Scientist: The target is a four helix bundle protein from Flammeovirga: MEEVVETFWKNELKKDFPEHEKTLNHLFETLDHILDLARDYYLCKHQIRILERREKEELCNQYQETLDELHNELSYFIKKYSNQINYKSK

The starting antibody Fv, numbered sequentially along each chain, is: VH: EVKLVESGGGLVQPGGSLRLSCATSGFTFSDYAMAWVRQPPGKALEWLAFIGSKNLLFTTDYSASVKGRFTISRDNSQSILYLQMNTLRAEDSATYYCARVVERSFYLDYWGQGTLVTVSA VL: QVLMTQTPLSLPVSLGDQASISCRSSQSLVNALGINLLEWYLQKPGQSPKLLIYKASNRYSGVPDRFSGSGSGTDFTLKISRVEAEDLGVYYCFQGYYLEGTFGGGTKLEIK

This is the structural model for those sequences.
Amino acid sequence: MEEVVETFWKNELKKDFPEHEKTLNHLFETLDHILDLARDYYLCKHQIRILERREKEELCNQYQETLDELHNELSYFIKKYSNQINYKSK
Amino acid sequence: EVKLVESGGGLVQPGGSLRLSCATSGFTFSDYAMAWVRQPPGKALEWLAFIGSKNLLFTTDYSASVKGRFTISRDNSQSILYLQMNTLRAEDSATYYCARVVERSFYLDYWGQGTLVTVSA
Amino acid sequence: QVLMTQTPLSLPVSLGDQASISCRSSQSLVNALGINLLEWYLQKPGQSPKLLIYKASNRYSGVPDRFSGSGSGTDFTLKISRVEAEDLGVYYCFQGYYLEGTFGGGTKLEIK
Repeated sequence: MEEVVETFWKNELKKDFPEHEKTLNHLFETLDHILDLARDYYLCKHQIRILERREKEELCNQYQETLDELHNELSYFIKKYSNQINYKSK
Repeated sequence: EVKLVESGGGLVQPGGSLRLSCATSGFTFSDYAMAWVRQPPGKALEWLAFIGSKNLLFTTDYSASVKGRFTISRDNSQSILYLQMNTLRAEDSATYYCARVVERSFYLDYWGQGTLVTVSA
Repeated sequence: QVLMTQTPLSLPVSLGDQASISCRSSQSLVNALGINLLEWYLQKPGQSPKLLIYKASNRYSGVPDRFSGSGSGTDFTLKISRVEAEDLGVYYCFQGYYLEGTFGGGTKLEIK
């Protein structure tokens, strides 16, 4: 059951980082922290969708700022380990 | 009140070593990434090194100009940032600033006053 | 390595003039969410740098509204609508989006 939910978080994250699937698959296997970030990113996006439907614009904007920060953290790890993967495969 | 205070600058010969410190206060140190930036006299700012927050697992990144010679580190219990500078060259002469990186956003919101490093025979 | 090119290198103005400073990045600074990760800093004579603008157009706390940032992708502009004496100094653009952060070469805003 948790594995099904984790697969869902991983797949939702790949939609926002589509050119980085190989790096993300590697990170999910090697860095537990990335799965925590994927969960938090998905939950934040889910909360934004709820707040948009309820027309709570001010609170929605606060969650959007959190999403931006989570995206920056994910981007950092993707960039840091993309060079490592590409370098090794040469 | 956020405060960053650099120390440890001075005169050193080429090939020598120096350790800079940045004493921090007024915020939860481990929640923030930190950076070192230098400025040679009359020249532009140059980003040198980055160390991540707890959320970034304290990972480090370096500019190509100092990679392999400089080491950024942090003491989270004392709230002190360090820059170990080895194999110093004349072109390393500059004012060295520490800066706080806003945790998840990567911009430099607070800077120290700087400490001067002079590398001269 | 991302190169950041600022123009002009020196910008002489009279007080009250509008000033415009350009920054060009060798690589795109827009992330997948459409956010441009470009910052502007001011270093006044004898002082440490201070943050003015983040995410290309957001004024940092306490920054006067005569400062405005614009641009997207690789081309960015900082405008000062009415230059005051306290605005004099060197302006730097900066990117921290890539692993190696890079500053532009600086633009000195000075009195004619």

All structures and binding effects here are predicted rather than measured, and may be mistaken.

With H: and L: marking the heavy and light chains, and target residues unprefixed, would H:F50->V + L:L33->I bind better or worse than the start?

Colleague: Far worse, by prediction, so the start remains our template. H:F50 in CDR-H2 rests against Y76, and L:L33 in CDR-L1 against D68 and H71. Valine may leave a gap beside Y76, but the variant has no reliable pose, and neither change can be blamed alone.

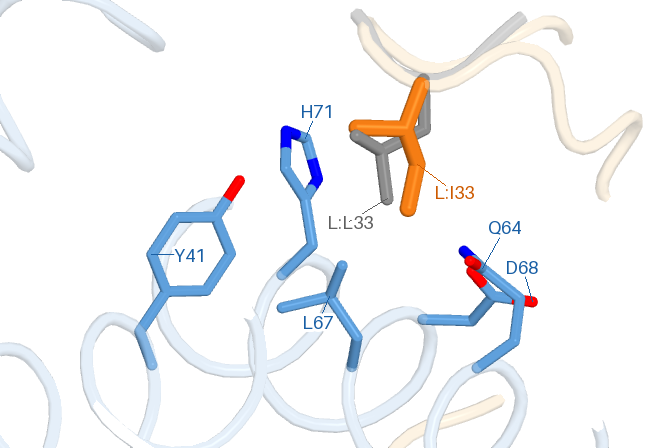
L:L33->I near target Y41, Q64, L67, D68 and H71, with the old side chain gray, the new one orange and target residues blue. Dashes in these pictures mark polar contacts in a single prediction; the discussion ignores those that don't recur across predictions.

Scientist: Would you keep L:V30->L + L:Y97->F or drop it?

Colleague: Either way; predicted binding hardly shifts, and the template stays. Neither side chain at L:30 in CDR-L1 holds a contact with the target. In CDR-L3, phenylalanine lies against K79 as tyrosine does and adds a backbone hydrogen bond to it, suggesting the hydroxyl is dispensable.

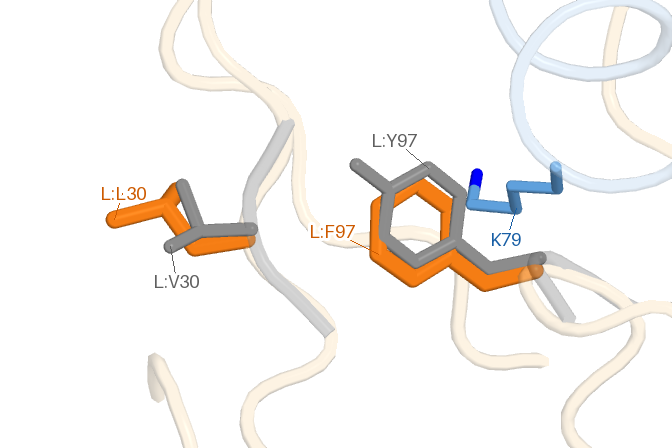
L:Y97->F and L:V30->L, with target K79.

Scientist: Does H:N55->S raise, lower or preserve binding?

Colleague: It is expected to preserve it, leaving the template unchanged. Serine keeps this CDR-H2 position's backbone hydrogen bond to H33 and adds a hydrogen bond to E73. The new bond may merely replace one with water.

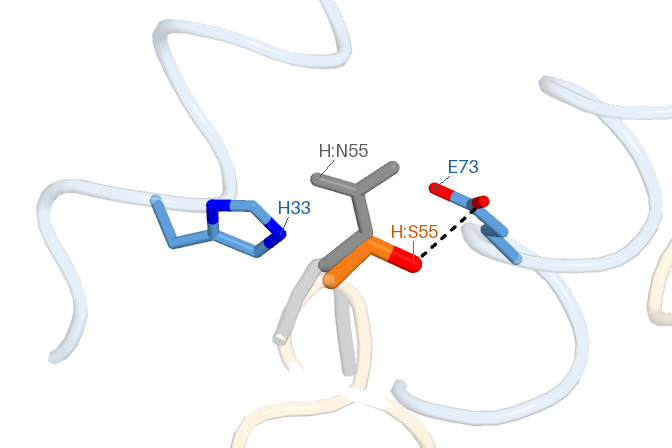
H:N55->S beside target H33 and E73.

Scientist: How should H:R104->S + L:Y97->W rank against the template?

Colleague: Far below it in predicted binding, so it is dropped. H:R104 in CDR-H3 lies along E69 and E73, forming a salt bridge to E73 and a backbone hydrogen bond to N72, while L:Y97 leans on K79. Serine removes a charge and tryptophan adds bulk, but without a dependable model of this complex, the cause stays open.

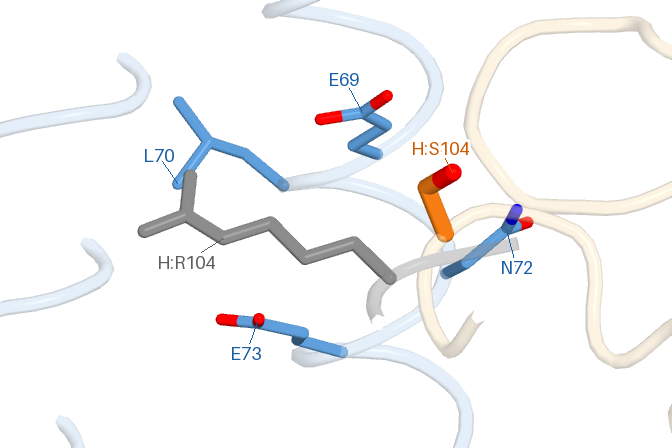
H:R104->S, overlaid on the earlier pose, with target E69, L70, N72 and E73.

Scientist: I only have budget for variants that improve binding. Does H:L57->F + L:K55->D qualify?

Colleague: It doesn't; predicted binding falls steeply. H:L57 in CDR-H2 nestles among L31, H33 and F77, and L:K55 in CDR-L2 forms a salt bridge with D68. Phenylalanine could crowd the first site, and aspartate could repel D68. Both are inferences, since the variant cannot be placed with confidence.

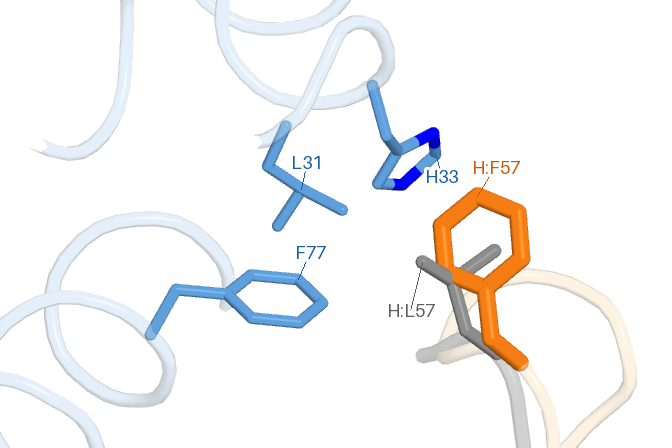
H:L57->F, overlaid on the earlier pose, with target L31, H33 and F77.

Scientist: Would H:G52->A + L:Y97->H bind better or worse than the template?

Colleague: Much worse in the prediction, so neither change is kept. H:G52 in CDR-H2 has no lasting target contact, though glycine can permit tight packing or unusual backbone angles. Histidine offers K79 a smaller, more polar ring than tyrosine. No trustworthy pose emerges, and either change could be responsible.

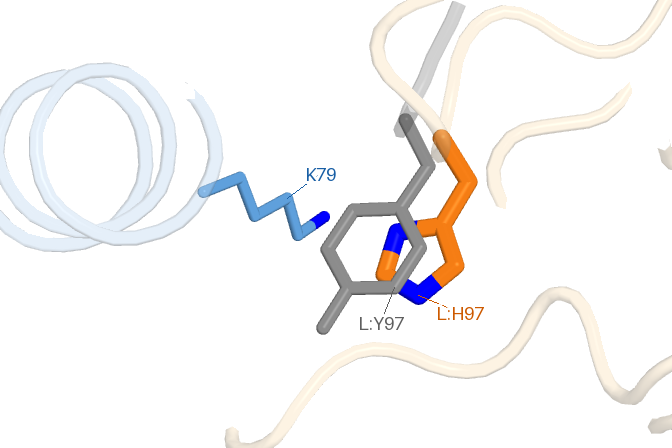
L:Y97->H beside target K79.

Scientist: Would you keep L:A32->G or drop it?

Colleague: Keep it; predicted binding improves, and this becomes the template. Alanine in CDR-L1 only grazes D16 and H71, and glycine grazes just H71. Elsewhere, H:E103 comes close to the similarly charged E69, which should be unfavorable. The contacts don't explain the gain; perhaps glycine lets the loop settle more comfortably.

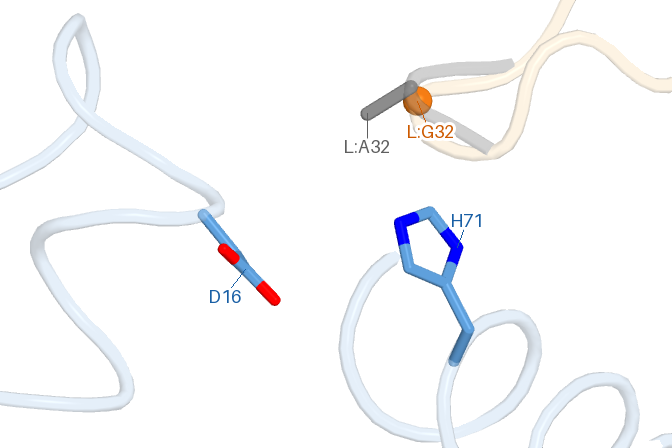
L:A32->G near target D16 and H71.

Scientist: Is H:L56->K + L:N31->F expected to keep, gain or lose binding?

Colleague: It is likely to lose a great deal, so the template stands. H:L56 in CDR-H2 sits against E73, Y76 and F77, while L:N31 in CDR-L1 touches H71 and hydrogen bonds to N72. The variant has no convincing pose. Burying a charge beside aromatic rings could be costly, as could replacing a small hydrogen bonding group with a bulky ring.

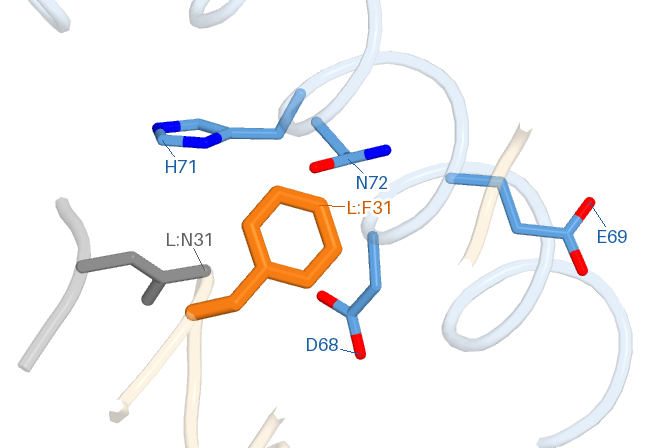
L:N31->F with target D68, E69, H71 and N72.

Scientist: Does H:S105->T + L:I35->T raise, lower or preserve binding?

Colleague: It lowers predicted binding and is set aside. At H:105 in CDR-H3, serine brushes N72, and threonine brushes E69 as well. At L:35 in CDR-L1, threonine keeps isoleucine's contact with D68 and adds a hydrogen bond. H:R104 also regains its E73 salt bridge, and H:E103 no longer sits close to E69. These shifts look helpful, so they leave the loss unexplained.

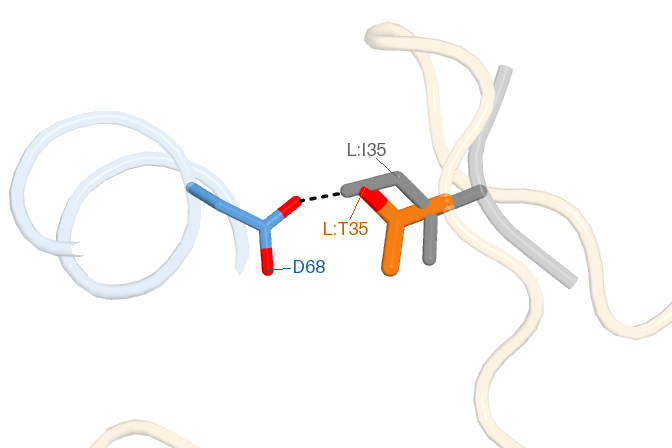
L:I35->T beside target D68.

Scientist: Where does H:T59->E + H:E103->I rank against the template?

Colleague: Above it in predicted binding, so both changes carry forward. H:E103 in CDR-H3 sits near the acidic E69 and E73. Isoleucine instead rests on E69 and retains the backbone hydrogen bond to N72, plausibly relieving repulsion. In CDR-H2, H:E59 keeps threonine's packing against Y76 and K80 but loses its hydrogen bond to Y76. This pair alone cannot assign the credit.

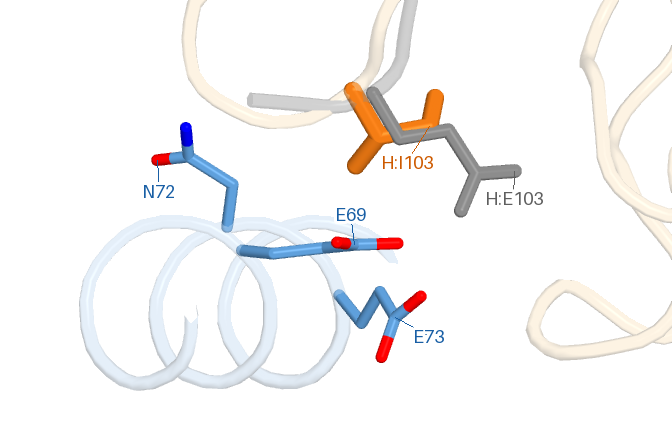
H:E103->I with target E69, N72 and E73.

Scientist: Does H:S105->K earn a place on a budget reserved for better binders?

Colleague: It doesn't; computed binding goes down. Lysine replaces a glancing contact with N72 by a salt bridge to E65. However, H:I103 loses its backbone hydrogen bond to N72, and H:N55 loses its packing and hydrogen bond with E73. Accommodating the longer side chain may cost more than the bridge returns.

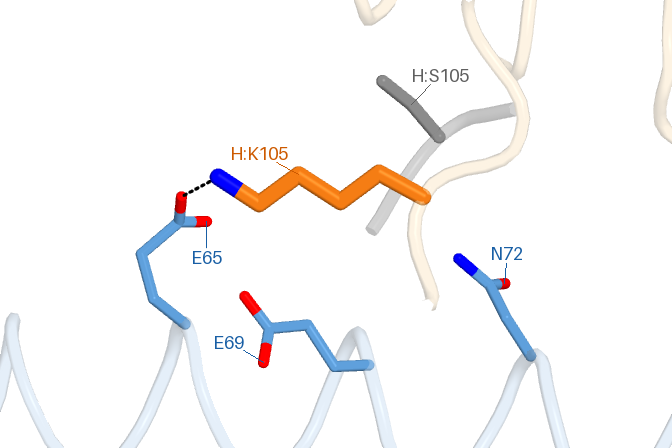
H:S105->K with target E65, E69 and N72.

Scientist: Would L:Y97->F alone bind better or worse than the template?

Colleague: Neither; it is predicted to be about the same, and tyrosine stays. Both residues lie against K79 and make a backbone hydrogen bond to it, interactions that need no hydroxyl.

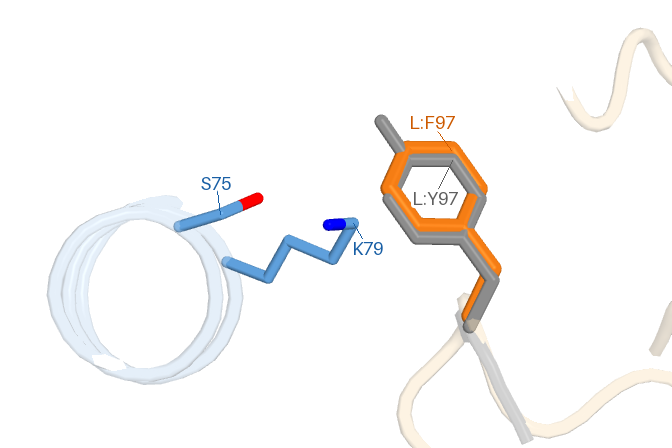
L:Y97->F beside target S75 and K79.

Scientist: Would you keep or drop L:Y60->F + L:Y97->F?

Colleague: Either way; modelled binding is about level, so the template is unchanged. L:60 in CDR-L2 makes no persistent target contact with either ring, and L:F97 again preserves the interactions with K79. Neither hydroxyl appears important.

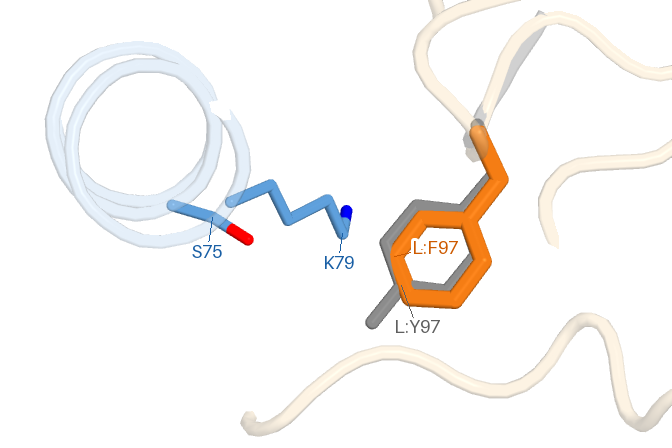
The L:Y97->F change of this pair, with target S75 and K79.

Scientist: Should I expect L:L33->Q to keep, gain or lose binding?

Colleague: It is likely to keep it, and the template retains leucine. Leucine touches L67 and H71, whereas glutamine keeps H71, gives up L67 and hydrogen bonds to D68. Nearby, L:N31 loses its packing against H71, and L:I35 against D68. The polar gain may offset the lost packing.

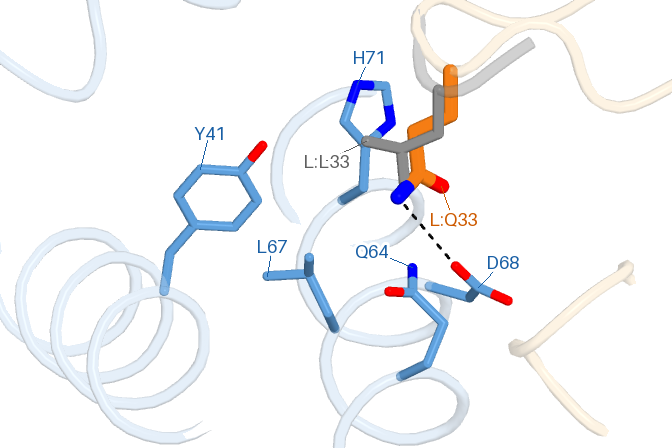
L:L33->Q with target Y41, Q64, L67, D68 and H71.

Scientist: Does the reversal H:E59->T raise, lower or preserve binding?

Colleague: It preserves predicted binding, so H:E59 stays. Threonine restores the hydrogen bond to Y76, and both residues rest against Y76 and K80. Since undoing this change matters little, the earlier paired gain probably comes from H:E103->I.

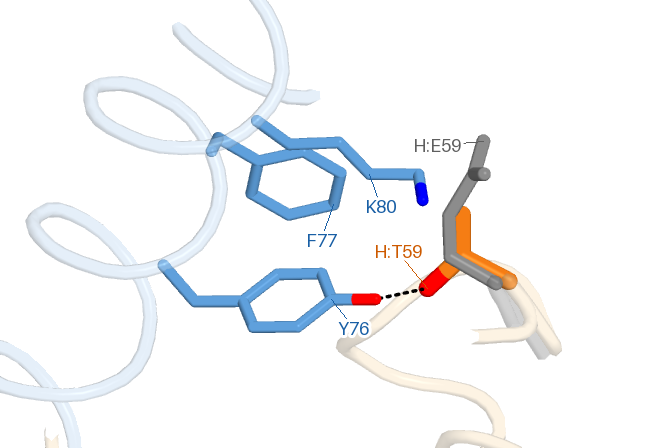
H:E59->T with target Y76, F77 and K80.

Scientist: How does H:R104->S alone rank against the template?

Colleague: Above it in predicted binding, making it the new template. Arginine here lies against E65 and E69, with a salt bridge to E65. Serine hydrogen bonds to E65, fits against E65, D68 and E69, and keeps the backbone hydrogen bond to N72. A compact polar residue may fit this helix more snugly. That casts suspicion on tryptophan in H:R104->S + L:Y97->W, although the templates differ, including at neighboring H:103.

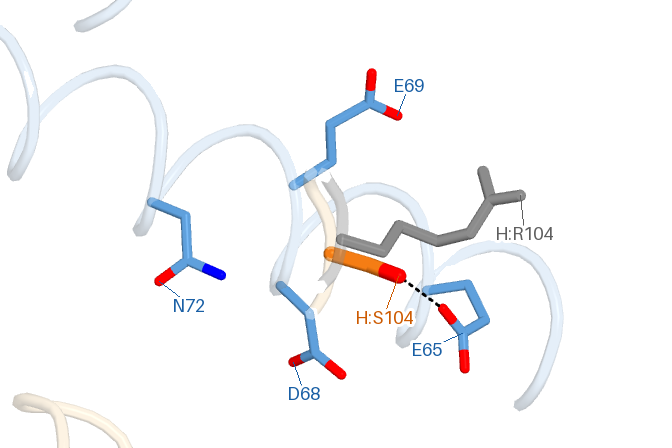
H:R104->S with target E65, D68, E69 and N72.

Scientist: Which design is best overall?

Colleague: The one carrying L:A32->G + H:T59->E + H:E103->I + H:R104->S. It is predicted to bind far better than the start, with a confidently modelled interface.

Its sequence is: VH: EVKLVESGGGLVQPGGSLRLSCATSGFTFSDYAMAWVRQPPGKALEWLAFIGSKNLLFETDYSASVKGRFTISRDNSQSILYLQMNTLRAEDSATYYCARVVISSFYLDYWGQGTLVTVSA VL: QVLMTQTPLSLPVSLGDQASISCRSSQSLVNGLGINLLEWYLQKPGQSPKLLIYKASNRYSGVPDRFSGSGSGTDFTLKISRVEAEDLGVYYCFQGYYLEGTFGGGTKLEIK

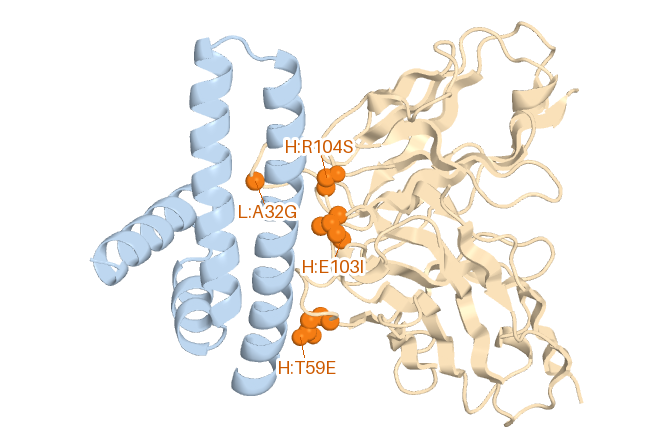
The whole final complex, with the target pale blue, the binder pale orange and side chains that differ from the start as orange spheres.

Scientist: What does this target want from a binder?

Colleague: The predictions favor hydrophobic side chains around Y76 and F77, supplied by H:F50, H:L56, H:L57 and L:L99. Beside them, H:D61 and H:E59 form salt bridges with K80, though threonine serves about equally at H:59. K79 accepts tyrosine or phenylalanine at L:97.

Along the acidic stretch from E65 to E73, they favor nonpolar isoleucine at H:103 and small, polar serine at H:104, both making backbone hydrogen bonds to N72. L:K55 pairs with E65 and D68, while L:N31, L:L33 and L:I35 cover the area around D68 and H71, with glycine preferred at L:32.

They argue against glutamate at H:103, but also against assuming that an acidic surface always rewards positive charge: serine outranks arginine at H:104 and lysine at H:105. Disturbing the hydrophobic patch, reversing the charge of L:K55, enlarging H:G52 or L:N31, and putting tryptophan or histidine at L:97 all look risky, though that evidence comes only from paired changes.